# Substitutions in a nanobody against a bacterial DUF1579 domain-containing protein

Target sequence: MKGRHDFAFQTGEWQVRHRKLVRRLAGCRRWYEFGGTCRGWEVLGGAGNVDDHWLDDPGGAYAAATVRRADPATGLWTIWWMDQRFPGLAAPLEGRFEKGIGTFFGVDELEGQPIVMRFIWSRICANSARWEQAFSADGGTSWETNWVMDFARA

Starting nanobody: ELQLVESGGGLVQAGGSLTVSCAASGRNFSSYVLGWSRQAPGKERELVAGIGPGGVPGYADSVKGRFTISRDNAKNTLYLQMNSLKPEDTAMYYCAAAKANPHETIFGIKWDYWGQGTQVTVSG

Predicted structure:
Amino acid sequence: MKGRHDFAFQTGEWQVRHRKLVRRLAGCRRWYEFGGTCRGWEVLGGAGNVDDHWLDDPGGAYAAATVRRADPATGLWTIWWMDQRFPGLAAPLEGRFEKGIGTFFGVDELEGQPIVMRFIWSRICANSARWEQAFSADGGTSWETNWVMDFARA
Amino acid sequence: ELQLVESGGGLVQAGGSLTVSCAASGRNFSSYVLGWSRQAPGKERELVAGIGPGGVPGYADSVKGRFTISRDNAKNTLYLQMNSLKPEDTAMYYCAAAKANPHETIFGIKWDYWGQGTQVTVSG
């Protein structure tokens, strides 16, 4: 089964330090930081993973959830996000892990303009991990990182 | 596609309370992120409070605990309840709206529509 247990590292309870870029794809250099929690677990016998976040965002604290599923034939993961701030389900991202680094891409829009989204899971250790998000307005030629989560086991 | 008209401003004593309202006309009010910004003489406009389609409010530190933002989607109306008012709260208060986007932070929203403002003056 390809991709099975790729997200096993995320199982358990985490303290999460967030950094968010204030304004995206606008040349902004202002960031803000806040805390949060995450609880993750495997589903589908390790071919899936779910997490449940609390974010102490100063712009309004909120809960969020992520559902992830691997295609067992190819090892390709699909990732869906939802949160309390927005009633819909976010557009999915797709990708995989290679050599301990997970890279995932999706498409969406920002202020009516098409963007490419990228997630990277990296620095994965027994008691820590990093997630980051970047956007591209030029089809993936250049990238602006705009959100970083640093996970530490609770 | 929204038109925004503020009302309810006025003169109020320090320590007092005031509610300002923003009536919206146009389509899809319930899908917008809404906010209140203010501008005092000689100062830059600053976000005071915002509220998304899901009803989660956010506040600037200067008003947290004193101000409450709310929305009534059935009446196409945005409110700001201001309690424990201080002379520093004196400003022109503007209603604003933007298309909701989960990829933006409330502090960095590019607001699409603005009202003309309502003056709040806090004396004493």

The binder's CDR2 loop faces target loops Pro58–Ala61 and Gln84–Pro87. Its CDR3 shares those loops and also reaches target Lys20–Arg24, Tyr32, Asp108–Glu111, Met117 and Phe135. Numbering is sequential along each chain, with no antibody scheme. All structures and outcomes here are computed, and none has been measured.

## p.Gly54Gln

Binder Gly54, in CDR2, only grazes target Gln84 and Arg85. Judge the glutamine variant: does predicted binding drop?

Result: No, it climbs. Gln54 lies against target Gln84, Arg85, Phe86 and Pro87, probably covering surface that glycine leaves exposed. This becomes the running best.

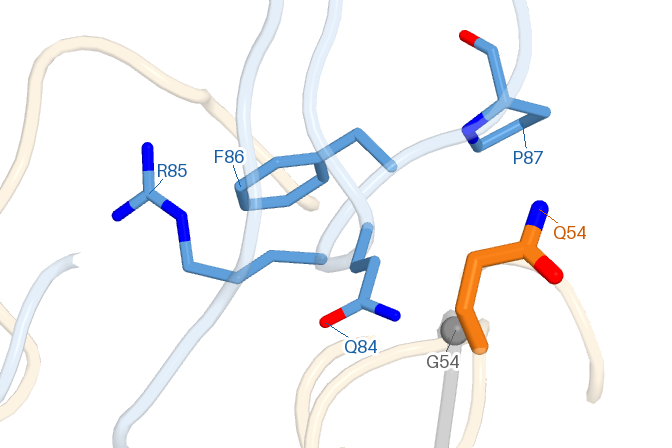
p.Gly54Gln (old side chain gray, new orange) with target Gln84–Pro87 (blue). Each close-up shows one of several predicted models, with close polar atoms joined by dashes; only those that persist from model to model count as bonds in the text.

## p.Gly58Glu

Binder Gly58, in CDR2, skims target Pro58–Gly60. Is predicted binding preserved with glutamate?

Result: No, it is sharply reduced, and no reliable bound arrangement emerges. A charge may be hard to accommodate against this loop. Gly58 stays.

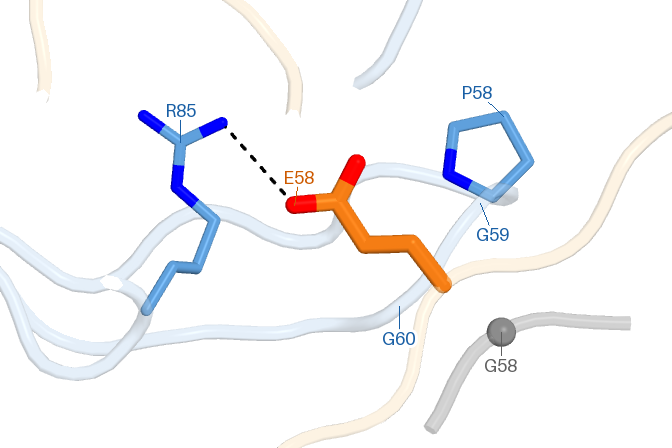
p.Gly58Glu with target Pro58–Gly60 and Arg85.

## p.Val56Ser and p.Thr105Phe

Binder Val56 (CDR2) contacts target Gly60, Gln84 and Arg85. Binder Thr105 (CDR3) contacts target Lys20 and Tyr32 and hydrogen-bonds to Val22's backbone. Do these substitutions destabilize the modelled association?

Result: Yes, greatly, leaving no dependable complex. Serine may sacrifice nonpolar contact and phenylalanine may be too bulky, but their effects cannot be separated. Neither is kept.

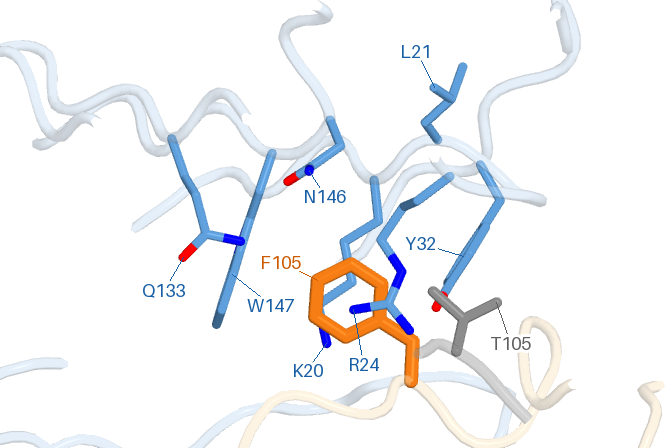
p.Thr105Phe with target Lys20, Leu21, Arg24 and Tyr32.

## p.Gly52Tyr

Binder Gly52, in CDR2, has no consistent target contact. Judge the tyrosine variant: does predicted binding drop?

Result: No, it climbs. Tyr52 meets target Arg85 and Phe86, both plausible partners for an aromatic ring, and binder Gln54 gains a backbone-to-backbone hydrogen bond with Arg85. This becomes the running best.

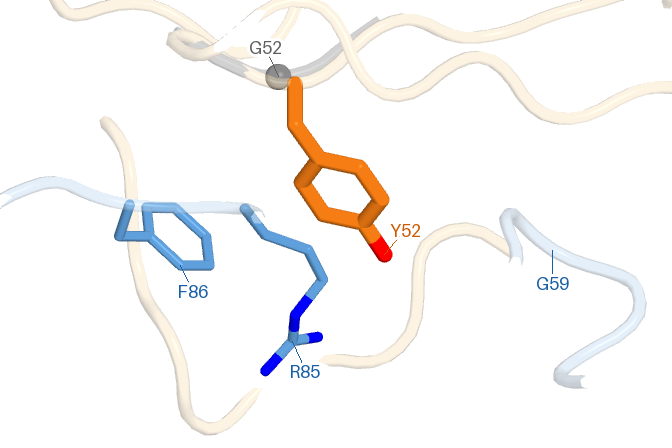
p.Gly52Tyr with target Gly59, Arg85 and Phe86.

## p.Thr105Ala and p.Gly108Trp

Binder Thr105 sits against target Lys20, Val22 and Tyr32, while binder Gly108 (CDR3) brushes Val22 and Arg23. Is predicted binding preserved in this variant?

Result: Yes, essentially. Ala105 keeps only target Tyr32, and binder His103 and Phe107 lose some packing. Trp108 now rests on target Val22, and binder Pro102's backbone hydrogen-bonds to target Arg85, perhaps compensating. The running best stands.

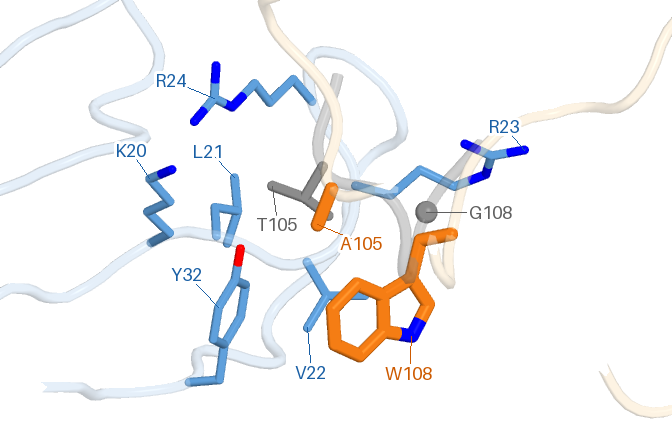
p.Thr105Ala and p.Gly108Trp with target Lys20–Arg24 and Tyr32.

## p.Val56Ile and p.His103Tyr

Binder Val56 touches target Gly60, Gln84 and Arg85. Binder His103 (CDR3) nestles against target Asp108, Met117 and Phe135, hydrogen-bonding to Asp108 and, through its backbone, Arg24. Do these substitutions make the modelled association less stable?

Result: No, stability is about the same. Both replacements keep their packing partners, which may explain the tolerance, although the Asp108 hydrogen bond disappears and other contacts shift. Neither is kept.

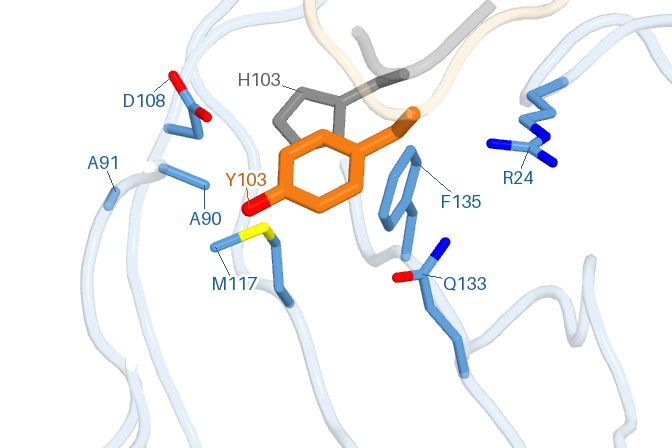
p.His103Tyr with target Arg24, Asp108, Met117 and Phe135.

## p.His103Leu

Binder His103 hydrogen-bonds to target Asp108 beside Met117 and Phe135. Judge the leucine variant: does predicted binding drop?

Result: No, it holds steady. Leu103 contacts all three and retains the backbone bond to target Arg24, while binder Val33 gains contact with target Phe86. Filling this space seems more important than bonding to Asp108. His103 stays.

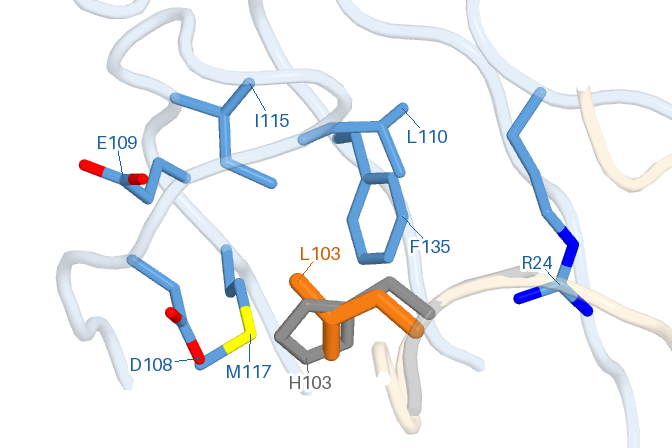
p.His103Leu with target Arg24, Asp108, Met117 and Phe135.

## p.Tyr52Gln and p.Tyr59Phe

Binder Tyr52 leans on target Arg85 and Phe86, while binder Tyr59 (CDR2) scarcely reaches target Pro58. Is predicted binding preserved in this variant?

Result: No, it is reduced. Gln52 keeps Arg85 but loses Phe86, and Phe59 remains peripheral. The lost aromatic contact is the likelier cause, though it is not isolated. Both tyrosines stay.

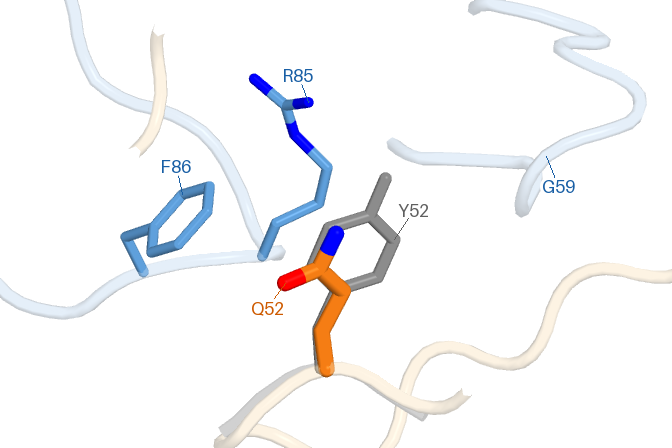
p.Tyr52Gln with target Gly59, Arg85 and Phe86.

## p.Pro57Ala and p.Ile106Met

Binder Pro57 (CDR2) grazes target Gly59–Ala61, and binder Ile106 (CDR3) rests on Gly59. Do these substitutions destabilize the modelled association?

Result: No, it becomes more stable. Both positions keep their contacts, and binder Val56 now reaches target Tyr62. Removing proline may let CDR2 settle differently, but either substitution could be responsible. Both enter the running best.

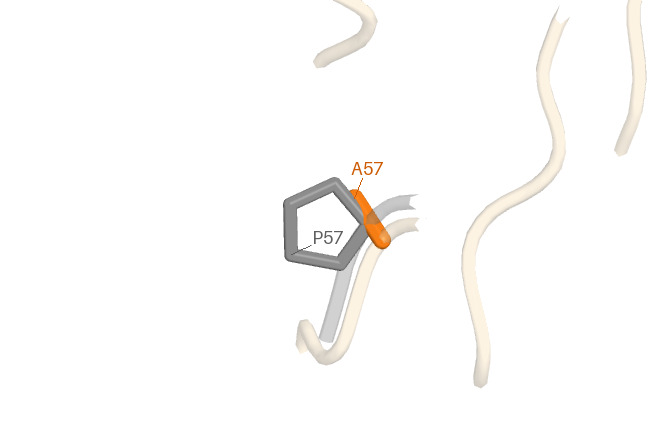
p.Pro57Ala, with no target residue near enough to draw.

## p.Gln54Gly

Binder Gln54 spans target Gln84–Pro87 and shares a backbone hydrogen bond with Arg85. Judge the glycine variant: does predicted binding drop?

Result: No, it holds steady. The side-chain packing goes, but the backbone bond survives. With binder Tyr52 now covering the same loop, glutamine may matter less than before. The running best keeps Gln54.

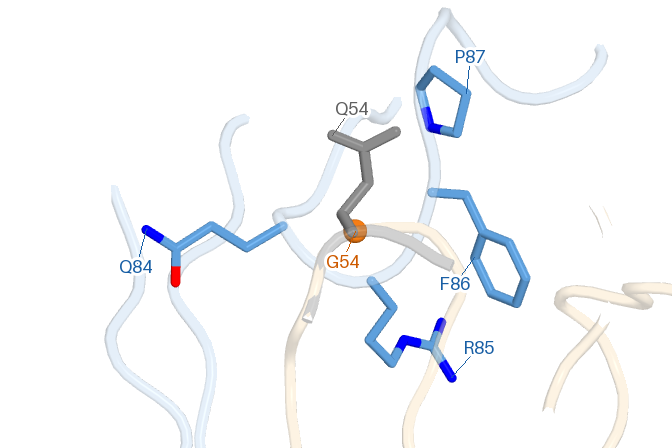
p.Gln54Gly with target Gln84–Pro87.

## p.Gly58Met and p.Asn101Lys

Binder Gly58 skims target Pro58–Gly60, and binder Asn101 (CDR3) contacts target Leu110. Is predicted binding preserved in this variant?

Result: Yes, essentially. Met58 meets target Gly59, and Lys101 forms a salt bridge with target Asp108. These gains may be offset as binder Ala100 and Thr105 lose packing against target Phe86 and Val22, respectively. Neither substitution is kept.

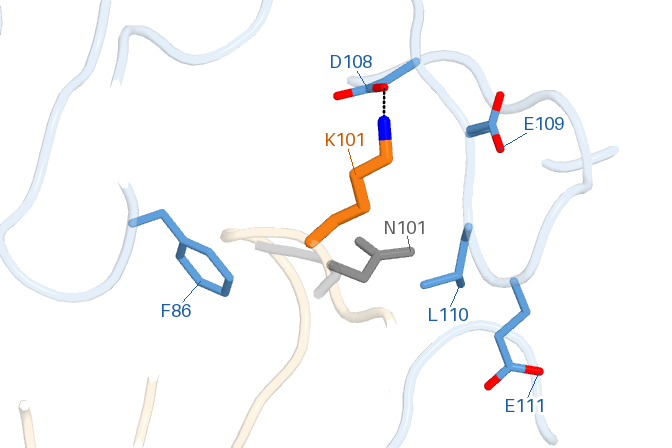
p.Asn101Lys with target Phe86 and Asp108–Glu111.

## p.Val33Thr and p.Asn101Ser

Binder Val33 (CDR1) contacts target Phe86, and binder Asn101 contacts target Leu110. Do these substitutions make the modelled association less stable?

Result: No, it becomes more stable, and both are carried forward. Thr33 and Ser101 only brush Phe86, with Ser101 also near target Glu109. Binder Pro102's backbone gains a hydrogen bond to target Arg85, but binder Ala100 and Phe107 lose packing, so the contacts do not clearly explain the improvement.

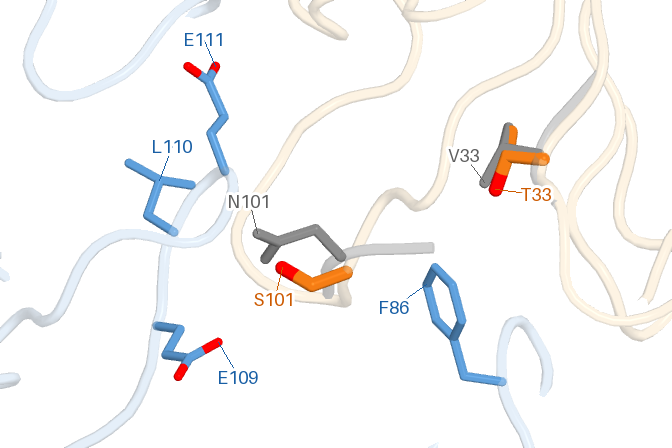
p.Val33Thr and p.Asn101Ser with target Phe86 and Glu109–Glu111.

## p.Gly58Ile and p.Ser101Phe

Binder Gly58 lightly touches target Pro58–Gly60, and binder Ser101 grazes target Phe86 and Glu109. Judge this variant: does predicted binding drop?

Result: Yes, steeply. Ile58 presses on target Gly59 and Gly60, while Phe101 hardly engages Phe86. Despite gains elsewhere, packing against target Tyr62 and Val22 is lost. Isoleucine's branching may crowd a spot that flexible methionine fits, though phenylalanine could also be responsible. The running best stands.

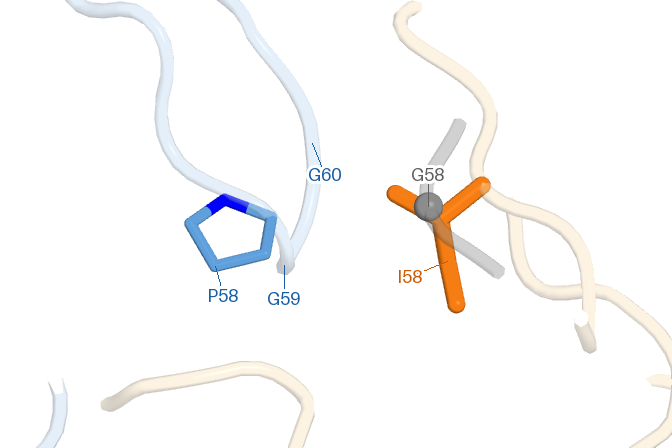
p.Gly58Ile with target Pro58–Gly60.

## p.Gln54Val and p.Thr105Ile

Binder Gln54 covers target Gln84–Pro87. Binder Thr105 touches target Lys20, Val22 and Tyr32, hydrogen-bonding to Val22's backbone. Is predicted binding preserved in this variant?

Result: No, it is reduced. Val54 loses target Gln84 and Pro87, while Ile105 adds target Arg24 but lacks the hydrogen bond. Since position 54 tolerates glycine, suspicion falls on Ile105, without proof. Neither is kept.

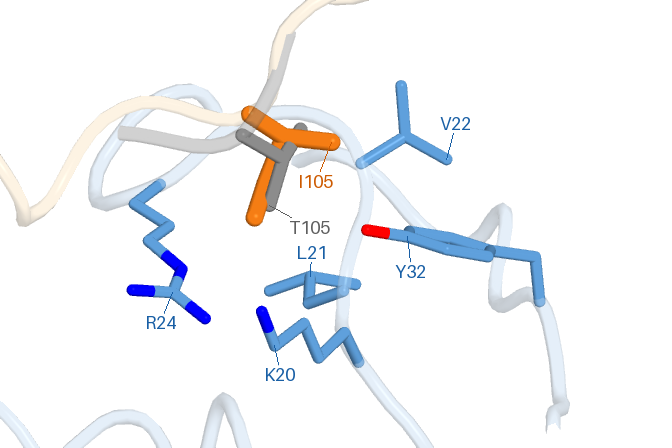
p.Thr105Ile with target Lys20, Val22, Arg24 and Tyr32.

## p.Ala57Thr

Binder Ala57 makes glancing contact with target Gly59–Ala61. Does threonine destabilize the modelled association?

Result: No, stability is about the same. Thr57 is equally peripheral, suggesting that this side chain contributes little directly. Ala57 stays.

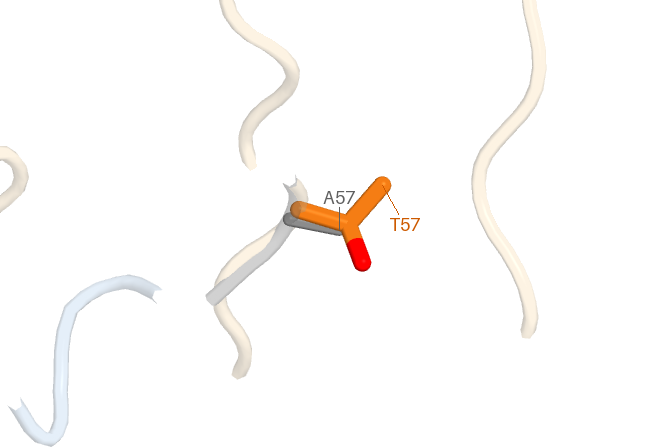
p.Ala57Thr, with no target residue near enough to draw.

## p.Thr33Ile and p.Thr105Asn

Binder Thr33 brushes target Phe86, while binder Thr105 contacts target Lys20, Val22 and Tyr32. Judge this variant: does predicted binding drop?

Result: Yes, it drops. Ile33 rests against Phe86, and Asn105 touches and hydrogen-bonds to Tyr32 but loses Lys20 and Val22. Binder Gln54 also loses target Gln84. These losses may contribute, though neither substitution is isolated. Neither is kept.

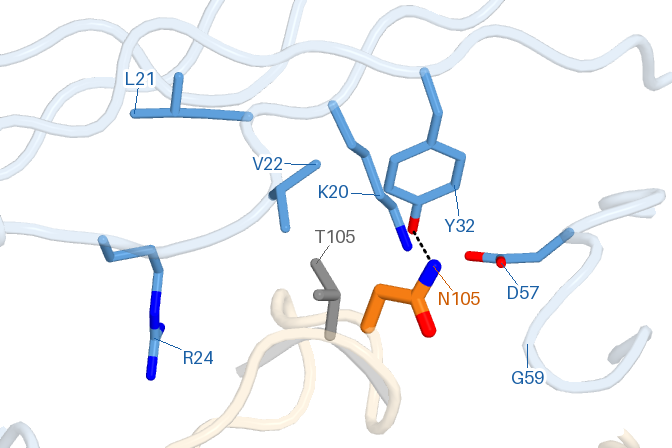
p.Thr105Asn with target Lys20, Val22 and Tyr32.

## The overall best

The best design carries p.Val33Thr, p.Gly52Tyr, p.Gly54Gln, p.Pro57Ala, p.Asn101Ser and p.Ile106Met. Its interface is confidently modelled, and its predicted binding is far better than the starting nanobody's.

Final sequence: ELQLVESGGGLVQAGGSLTVSCAASGRNFSSYTLGWSRQAPGKERELVAGIYPQGVAGYADSVKGRFTISRDNAKNTLYLQMNSLKPEDTAMYYCAAAKASPHETMFGIKWDYWGQGTQVTVSG

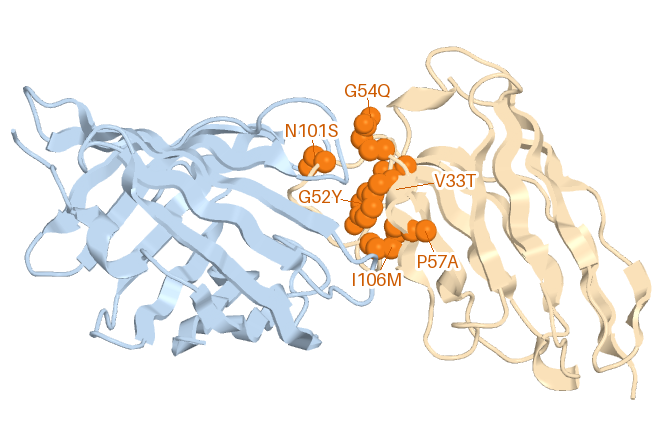
The final complex, with target pale blue, binder pale orange and substituted side chains as orange spheres.

## What this target wants

The predictions favor covering target Arg85 and Phe86 with an aromatic residue at binder position 52, supported by Pro53, Pro102 and backbone hydrogen bonds. Binder Gln54 helps initially but appears dispensable later. Position 56 suits a nonpolar side chain such as valine or isoleucine.

In CDR3, they favor a substantial side chain at 103 against target Asp108, Met117 and Phe135, where histidine, leucine and tyrosine all fit. Threonine is the safest choice at 105, combining compact packing with a hydrogen bond to target Val22's backbone, although a variant pairing Ala105 with Trp108 holds steady. Binder Ala57 with Met106, and Thr33 with Ser101, are supported only as pairs.

The predictions disfavor glutamate at binder position 58. Paired substitutions also argue for caution with Gln52, Ser56, Ile58 and Phe101 in the binder, and with phenylalanine, isoleucine or asparagine at 105.